A site that mixes exposed hydrocarbon with charged side chains poses a chemical problem: a binder must cover the nonpolar surface while compensating any polar group it deprives of water. The target here, a plasmid maintenance system antidote protein of the XRE family from Geovibrionaceae, presented such a mixture across its helices and loops. All structures and changes in binding described below were computed, not measured.

Target sequence: MFDRSKITRELSHPGEILKDIYIADTPGLTQQKLAYALGVSFRTINQICNKHRGVTPEVAVRLAKYFNTSPELWLNLQMSYDLQKAERTVDVSNIKPMAV

Starting nanobody (VHH): DVQLVESGGGLVQPGGSLRLSCAYSGSTSGVYEVDWYRQAPGKERELVAGIKLYKRSDADSTNYADSVKGRFTISRDSAKNTVYLQMNSLKPEDTAVYYCNADRLTTTRPETYWGQGTQVTVSS

Predicted complex (target, then binder):
């Protein structure tokens, strides 16, 4: 699991990894061709790549099959990104820990 | 796992230059970003510069903290698993321990690793 204790940079959204690593490093692949290959809309792939949409479990399974990864890779990227955002924005100061 | 070793730190006069190196080794396939952080005494560790590593080095993406733009340049040697930070026009406020940090894609998750740090001191 990511050690977030000293990382101040925004963690990579799975769409950034998809766009800049997987699509960019695959000759001839475009977002449109990827969407066709996955059986999803172009808008879905485009919004993920632009960080406007998260990767769902269904899309993670499709990406994993196409790129020969595990689905967990995509979901763990999404979870790490979302958790970092939540920890920085959610106010928990009024929540008391359960007594132990 | 990935091991990171920083080098190139030292004492330099204001206006001087240093070049830091971060060599990464071990399970290095899947390393996709290397960043430099720095930590001055009594301050929090802060991002200085980062480089996202594409398979082709000529396609790499870099970023810089505003305080170092135009003075520092991050780069890599793809053949040597090494990332560099060229630091020019150094100021006393650049004095800090500089750490490199790497992110790696494994088959199931991203992982992050830290080096031990190298001291940079800018003093007349």
């Amino acid at each position: 699991m990511f050690d977030r204790s000293k990382i101040t940079r925004e963690l990579s959204h799975p769409g950034e990894i998809l766009k800049d690593i997987y699509i960019a490093d695959t000759p001839g692949l475009t977002q449109q061709k990827l969407a066709y290959a996955l059986g999803v809309s172009f808008r879905t792939i485009n919004q993920i790549c632009n960080k406007h949409r998260g990767v769902t479990p269904e899309v993670a399974v499709r990406l994993a099959k196409y790129f020969n990864t595990s689905p967990e890779l995509w979901l763990n990227l999404q979870m790490s990104y979302d958790l970092q955002k939540a920890e920085r924005t959610v106010d928990v100061s009024n929540i008391k820990p359960m007594a132990v | 796992d990935v091991q990171l070793v920083e080098s190139g730190g030292g004492l330099v006069q204001p206006g001087g230059s240093l070049r830091l190196s971060c060599a990464y080794s071990g399970s290095t396939s899947g390393v996709y970003e290397v960043d430099w952080y720095r930590q001055a005494p009594g301050k929090e560790r802060e991002l200085v510069a980062g480089i996202k590593l594409y398979k082709r080095s000529d396609a790499d993406s870099t970023n810089y903290a505003d305080s170092v733009k135009g003075r520092f340049t991050i780069s890599r040697d793809s053949a040597k698993n090494t990332v560099y930070l060229q630091m020019n026009s150094l100021k006393p406020e650049d004095t800090a321990v500089y750490y490199c940090n790497a992110d790696r894609l494994t088959t199931t998750r991203p992982e992050t690793y830290w080096g031990q740090g190298t001291q940079v001191t800018v003093s007349s």

Residues were numbered sequentially along each chain, not by an antibody convention. Each mutation was made in, and compared with, the best design so far, called the reference.

## Trial 1: T108H

T108H, in CDR3, was predicted to strengthen binding and was carried forward. Histidine kept the backbone hydrogen bonds to target L73 and N76 and added packing against target S70. Elsewhere, binder L105 gained contact with target I21, while binder P110 left target N76. The gain may have come from covering more surface without disturbing the backbone pairing.

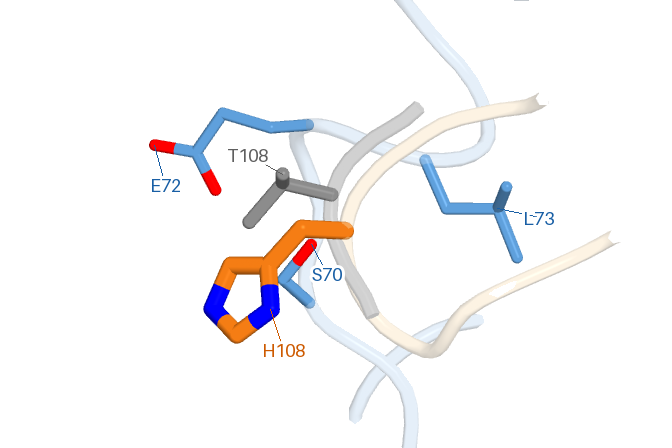
T108H near target S70, E72 and L73, with the old side chain gray, the new one orange and target residues blue. Each close-up shows one of several predicted models, with close polar atoms joined by dashes; the discussion ignores those that don't recur across predictions.

## Trial 2: Y32L

With Y32L in CDR1, the nanobody was less likely to bind, by the model. Tyrosine had rested against target I17 and I21, whereas leucine reached only I21, and binder L105 shifted from both isoleucines to target L73. The smaller side chain probably could not span this nonpolar patch.

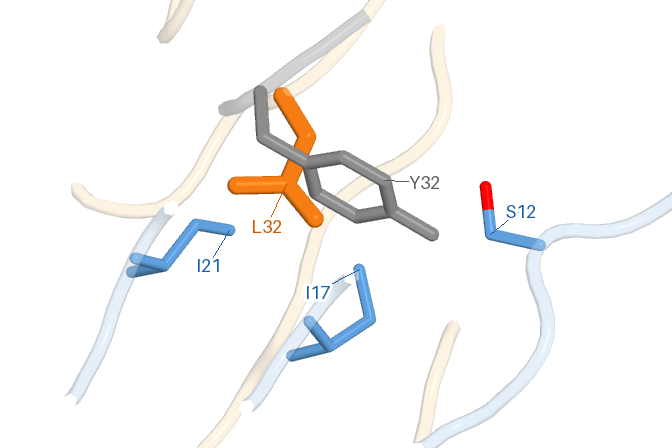
Y32L beside target S12, I17 and I21.

## Trial 3: K55F

The CDR2 mutation K55F was predicted to be harmless but offered no advantage, so lysine stayed. Contact with target D25 was exchanged for contact with target D20, and binder Y54 settled against target E16. Despite these acidic neighbours, the lysine's charge appeared dispensable.

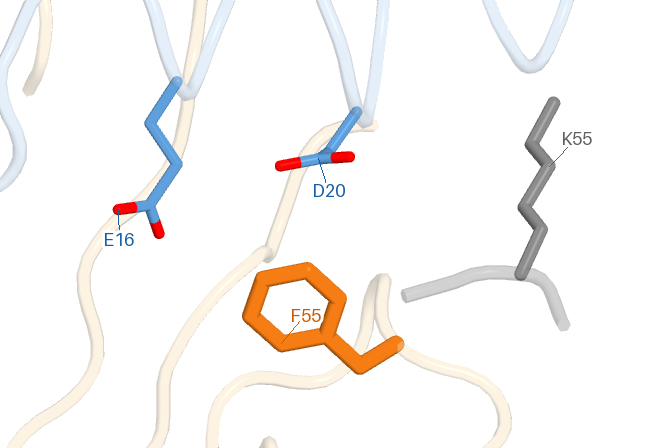
K55F near target E16 and D20, with the old binder superimposed on the new pose.

## Trial 4: R109F

Predicted binding was essentially unchanged by R109F in CDR3, and the reference stood. Phenylalanine lay against target N76 as arginine had, suggesting that this contact needed no positive charge.

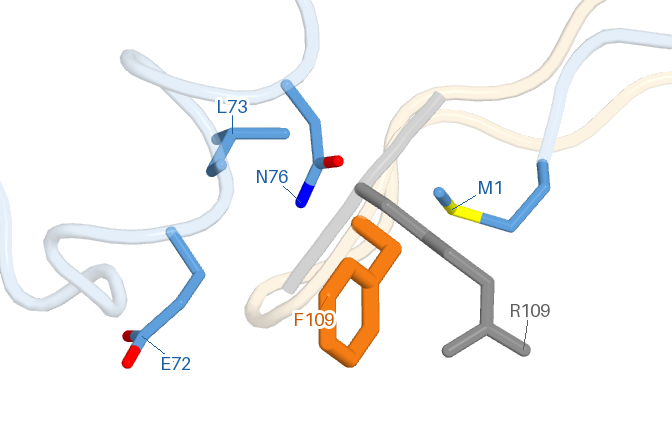
R109F with target M1, E72, L73 and N76.

## Trial 5: Y54H

Y54H, in CDR2, was predicted to weaken binding. Tyrosine had hydrogen-bonded to target E16 while lying across target D20 and I21. Histidine instead bonded to the D20 backbone, and binder K52 lost its salt bridge to E16. The shorter side chain apparently could not replace that engagement of the glutamate.

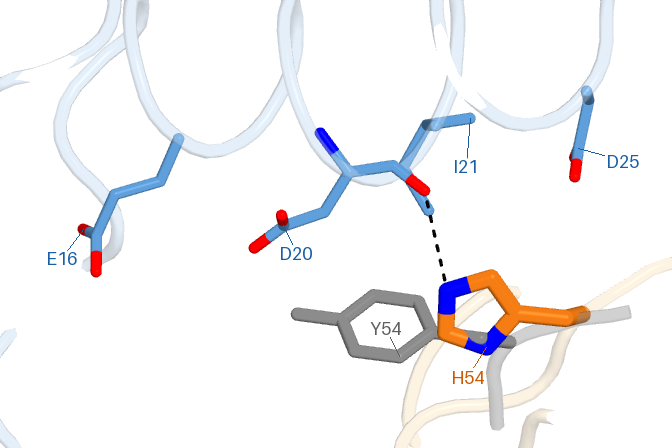
Y54H alongside target E16, D20, I21 and D25.

## Trial 6: T106W

The CDR3 mutation T106W was predicted to be harmful. Both residues only grazed target L73, so the large indole found no new surface to cover, although binder P110 regained target N76. The contacts did not explain the decline.

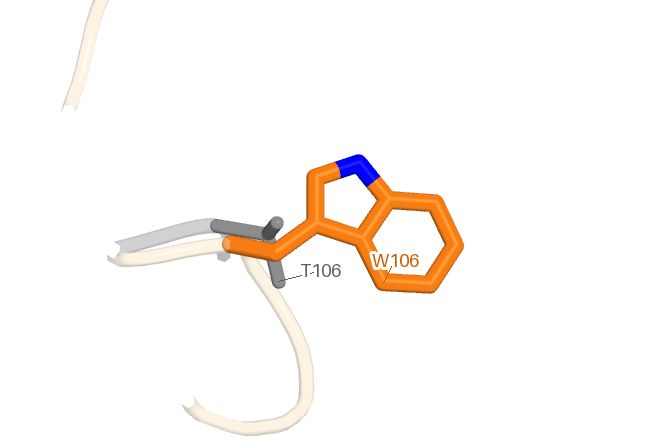
T106W, with no target residue near enough to draw.

## Trial 7: L105G

L105G, also in CDR3, made the nanobody far less likely to bind, by the model. Leucine had nestled among target I17, I21 and L77. The glycine variant could not be placed reliably on the target, so its contacts were unknown. Removing the side chain plausibly cost a hydrophobic anchor and loosened the loop.

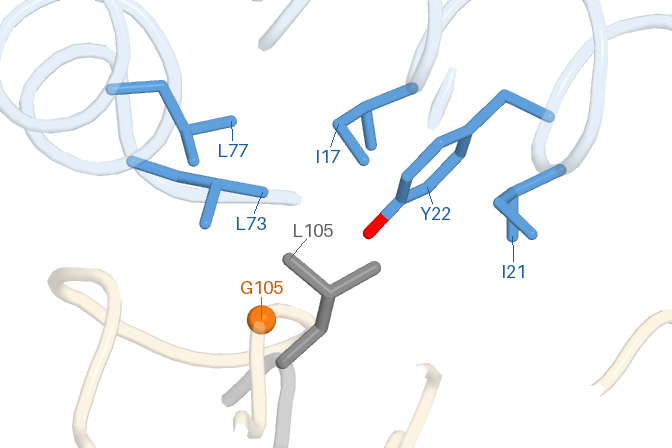
L105G amid target I17, I21, Y22, L73 and L77.

## Trial 8: R109G

R109G, in CDR3, was predicted to be harmless but was not adopted. Glycine merely brushed target L73 and N76. Binder Y32 lost target I21, and binder L105 moved from target I17 and I21 to Y22 and L73. Together with R109F, this suggested that the arginine's packing on target N76 contributed little.

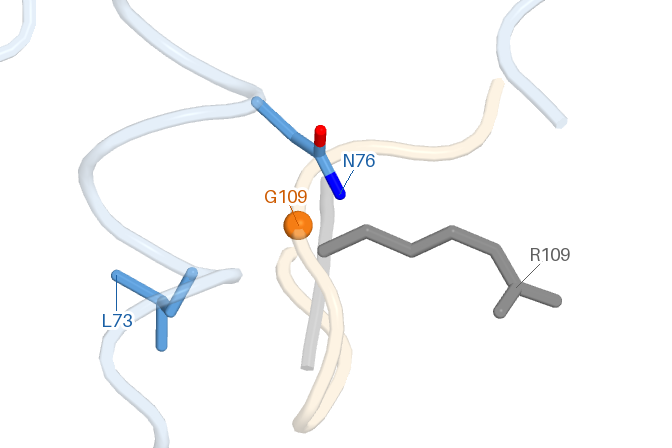
R109G next to target L73 and N76.

## Trial 9: Y54L

In CDR2, Y54L was predicted to weaken binding greatly. Leucine retained contact with target I21 but gave up both the packing on target D20 and the hydrogen bond to target E16. Hydrocarbon alone seemed a poor match for this partly acidic helix face.

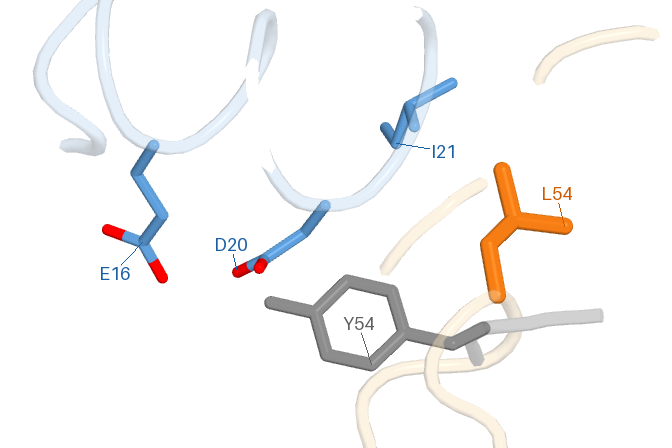
Y54L with target E16, D20 and I21.

## Trial 10: K52R

K52R, in CDR2, was predicted to be harmful. Arginine preserved the salt bridge to target E16 and, on the same chain, added another to D20, a hydrogen bond to S12 and packing on I21. However, it approached the positive charge of target R9, and binder Y54 lost its hydrogen bond to target E16 and its contact with I21. These costs presumably outweighed the additions.

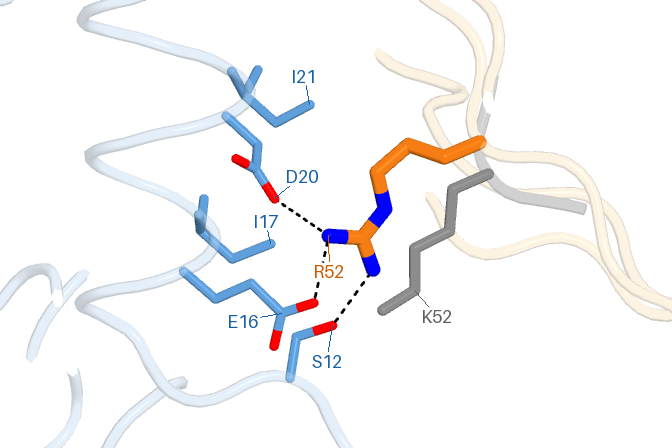
K52R among target S12, E16, I17, D20 and I21.

## Trial 11: T106I

By the model, T106I in CDR3 left the nanobody much less likely to bind. Isoleucine, like threonine, hardly met target L73. Binder L105 lost target I17 and I21, but it had also done so in the harmless R109G, albeit with replacement contacts. An effect on loop shape was possible, though the contacts did not establish a cause.

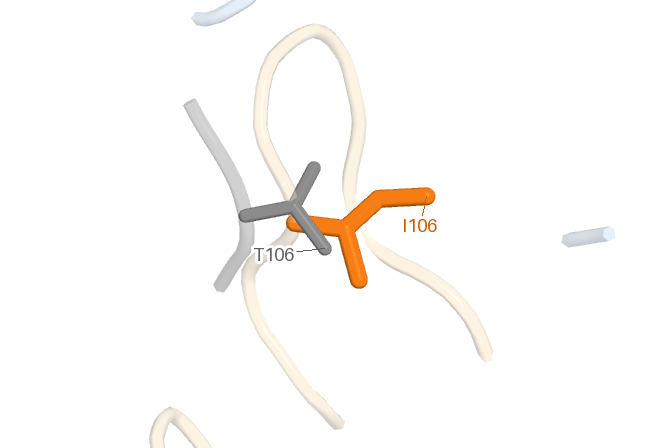
T106I, with no target residue within drawing distance.

## Trial 12: T112S

The CDR3 mutation T112S was predicted to be helpful and joined T108H in the reference. Serine stayed against target F2, while binder D103 gained packing on that phenylalanine and binder P110 on target N76. Removing a methyl group may have let the surrounding loop sit closer.

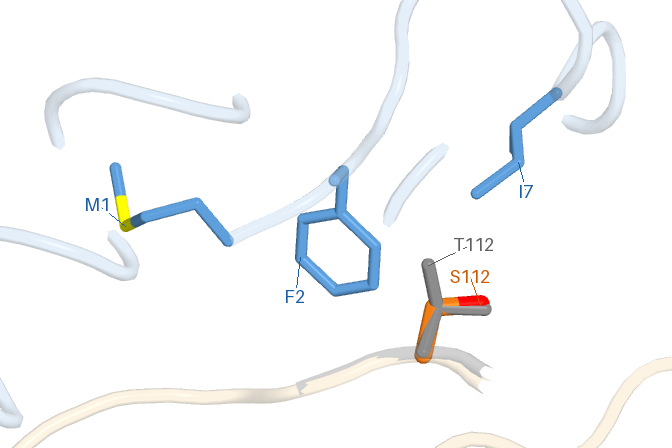
T112S beside target M1, F2 and I7.

## Trial 13: Y32T

Y32T, in CDR1, was predicted to weaken binding. Like leucine before it, threonine touched target I21 but not I17, and binder L105 lost target I21. A new salt bridge between binder K55 and target D20 apparently did not compensate for the missing aromatic ring.

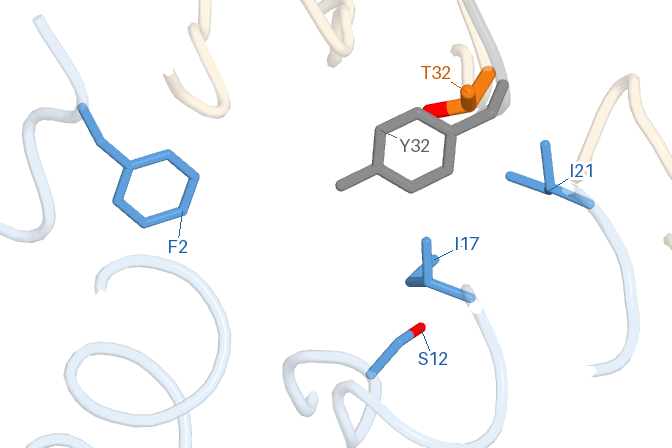
Y32T near target F2, S12, I17 and I21.

## Trial 14: E33Q

With E33Q in CDR1, the nanobody was more likely to bind, by the model, and became the reference. Glutamine gave up the salt bridge to target R9 but still lay against it, and binder D35 gained packing there. Because binder D35 and D103 already paired with this arginine, a neutral amide may have relieved crowding of negative charge.

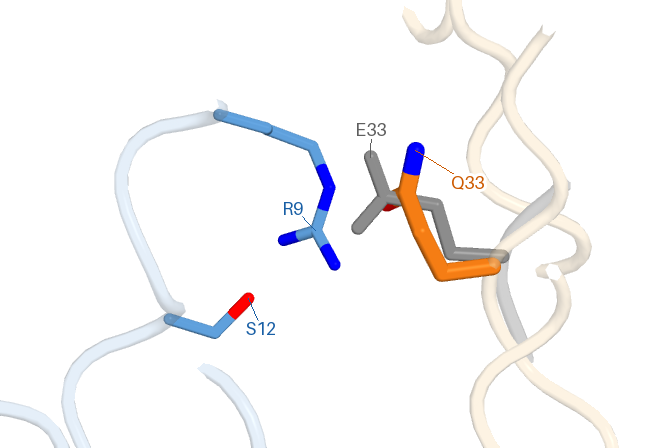
E33Q with target R9 and S12.

## Trial 15: Y54F

The CDR2 mutation Y54F was predicted to be harmful. Phenylalanine remained on target D20 but lost target E16 and I21, although binder K52 gained a salt bridge to D20. Every replacement of binder Y54 had forfeited the hydrogen bond to target E16, suggesting that the hydroxyl helped position the ring.

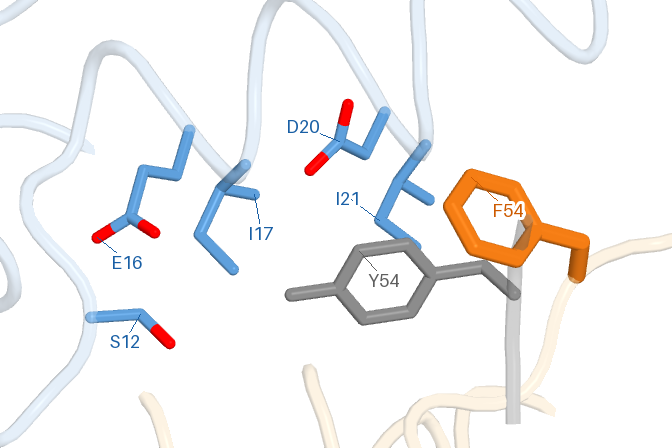
Y54F alongside target S12, E16, I17, D20 and I21.

## Trial 16: K52Q

K52Q, in CDR2, was predicted to weaken binding severely. The salt bridge to target E16 gave way to glancing contact with target S12 and E16. Binder Y54 also lost packing on target E16, as did binder D35 on target R9. The milder penalty for arginine implied that positive charge mattered here.

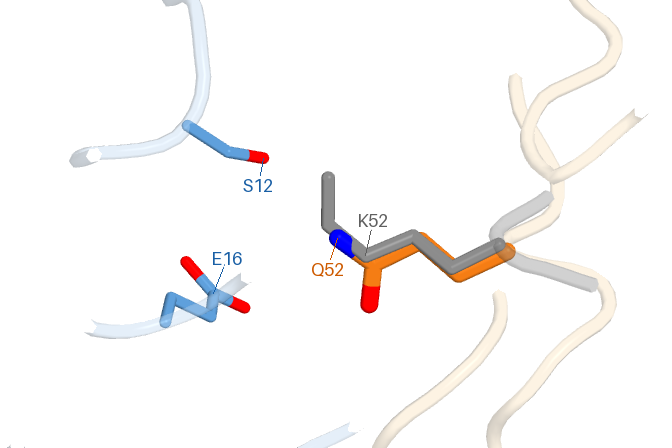
K52Q next to target S12 and E16.

## The resulting interface

The best design carried T108H, T112S and E33Q. By the model, it was far more likely to bind than the starting nanobody, and its interface was predicted with confidence.

Final sequence: DVQLVESGGGLVQPGGSLRLSCAYSGSTSGVYQVDWYRQAPGKERELVAGIKLYKRSDADSTNYADSVKGRFTISRDSAKNTVYLQMNSLKPEDTAVYYCNADRLTTHRPESYWGQGTQVTVSS

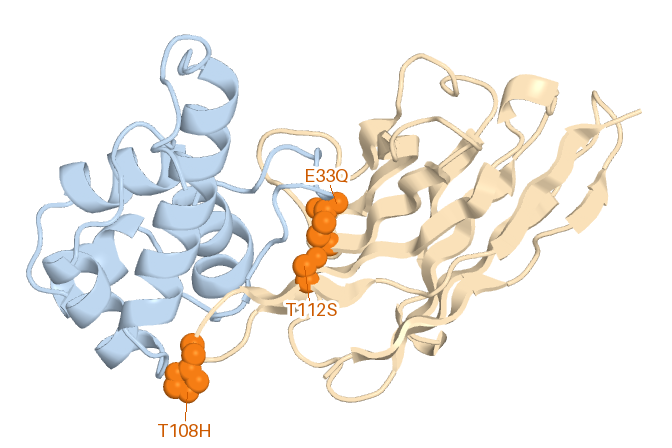
The final complex, with the target pale blue, the binder pale orange and the side chains changed from the start as orange spheres.

The predictions favored a binder that covered target I17, I21 and L77, using leucine at binder position 105 and the broad ring of tyrosine at 32. Beside this patch, target E16 was best served by lysine at binder position 52 and tyrosine at 54. Target R9 paired with binder D35 and D103, with neutral glutamine preferred at 33. Along CDR3, binder residues 107 and 108 made backbone hydrogen bonds to target S70, L73 and N76, with histidine favored at 108 and a small serine at 112 against target F2.

Binder positions 55 and 109 tolerated the replacements tried. The predictions argued against removing the side chain at 105, shrinking either tyrosine at 32 or 54, neutralizing or enlarging the lysine at 52, and substituting larger hydrophobic residues for the threonine at 106.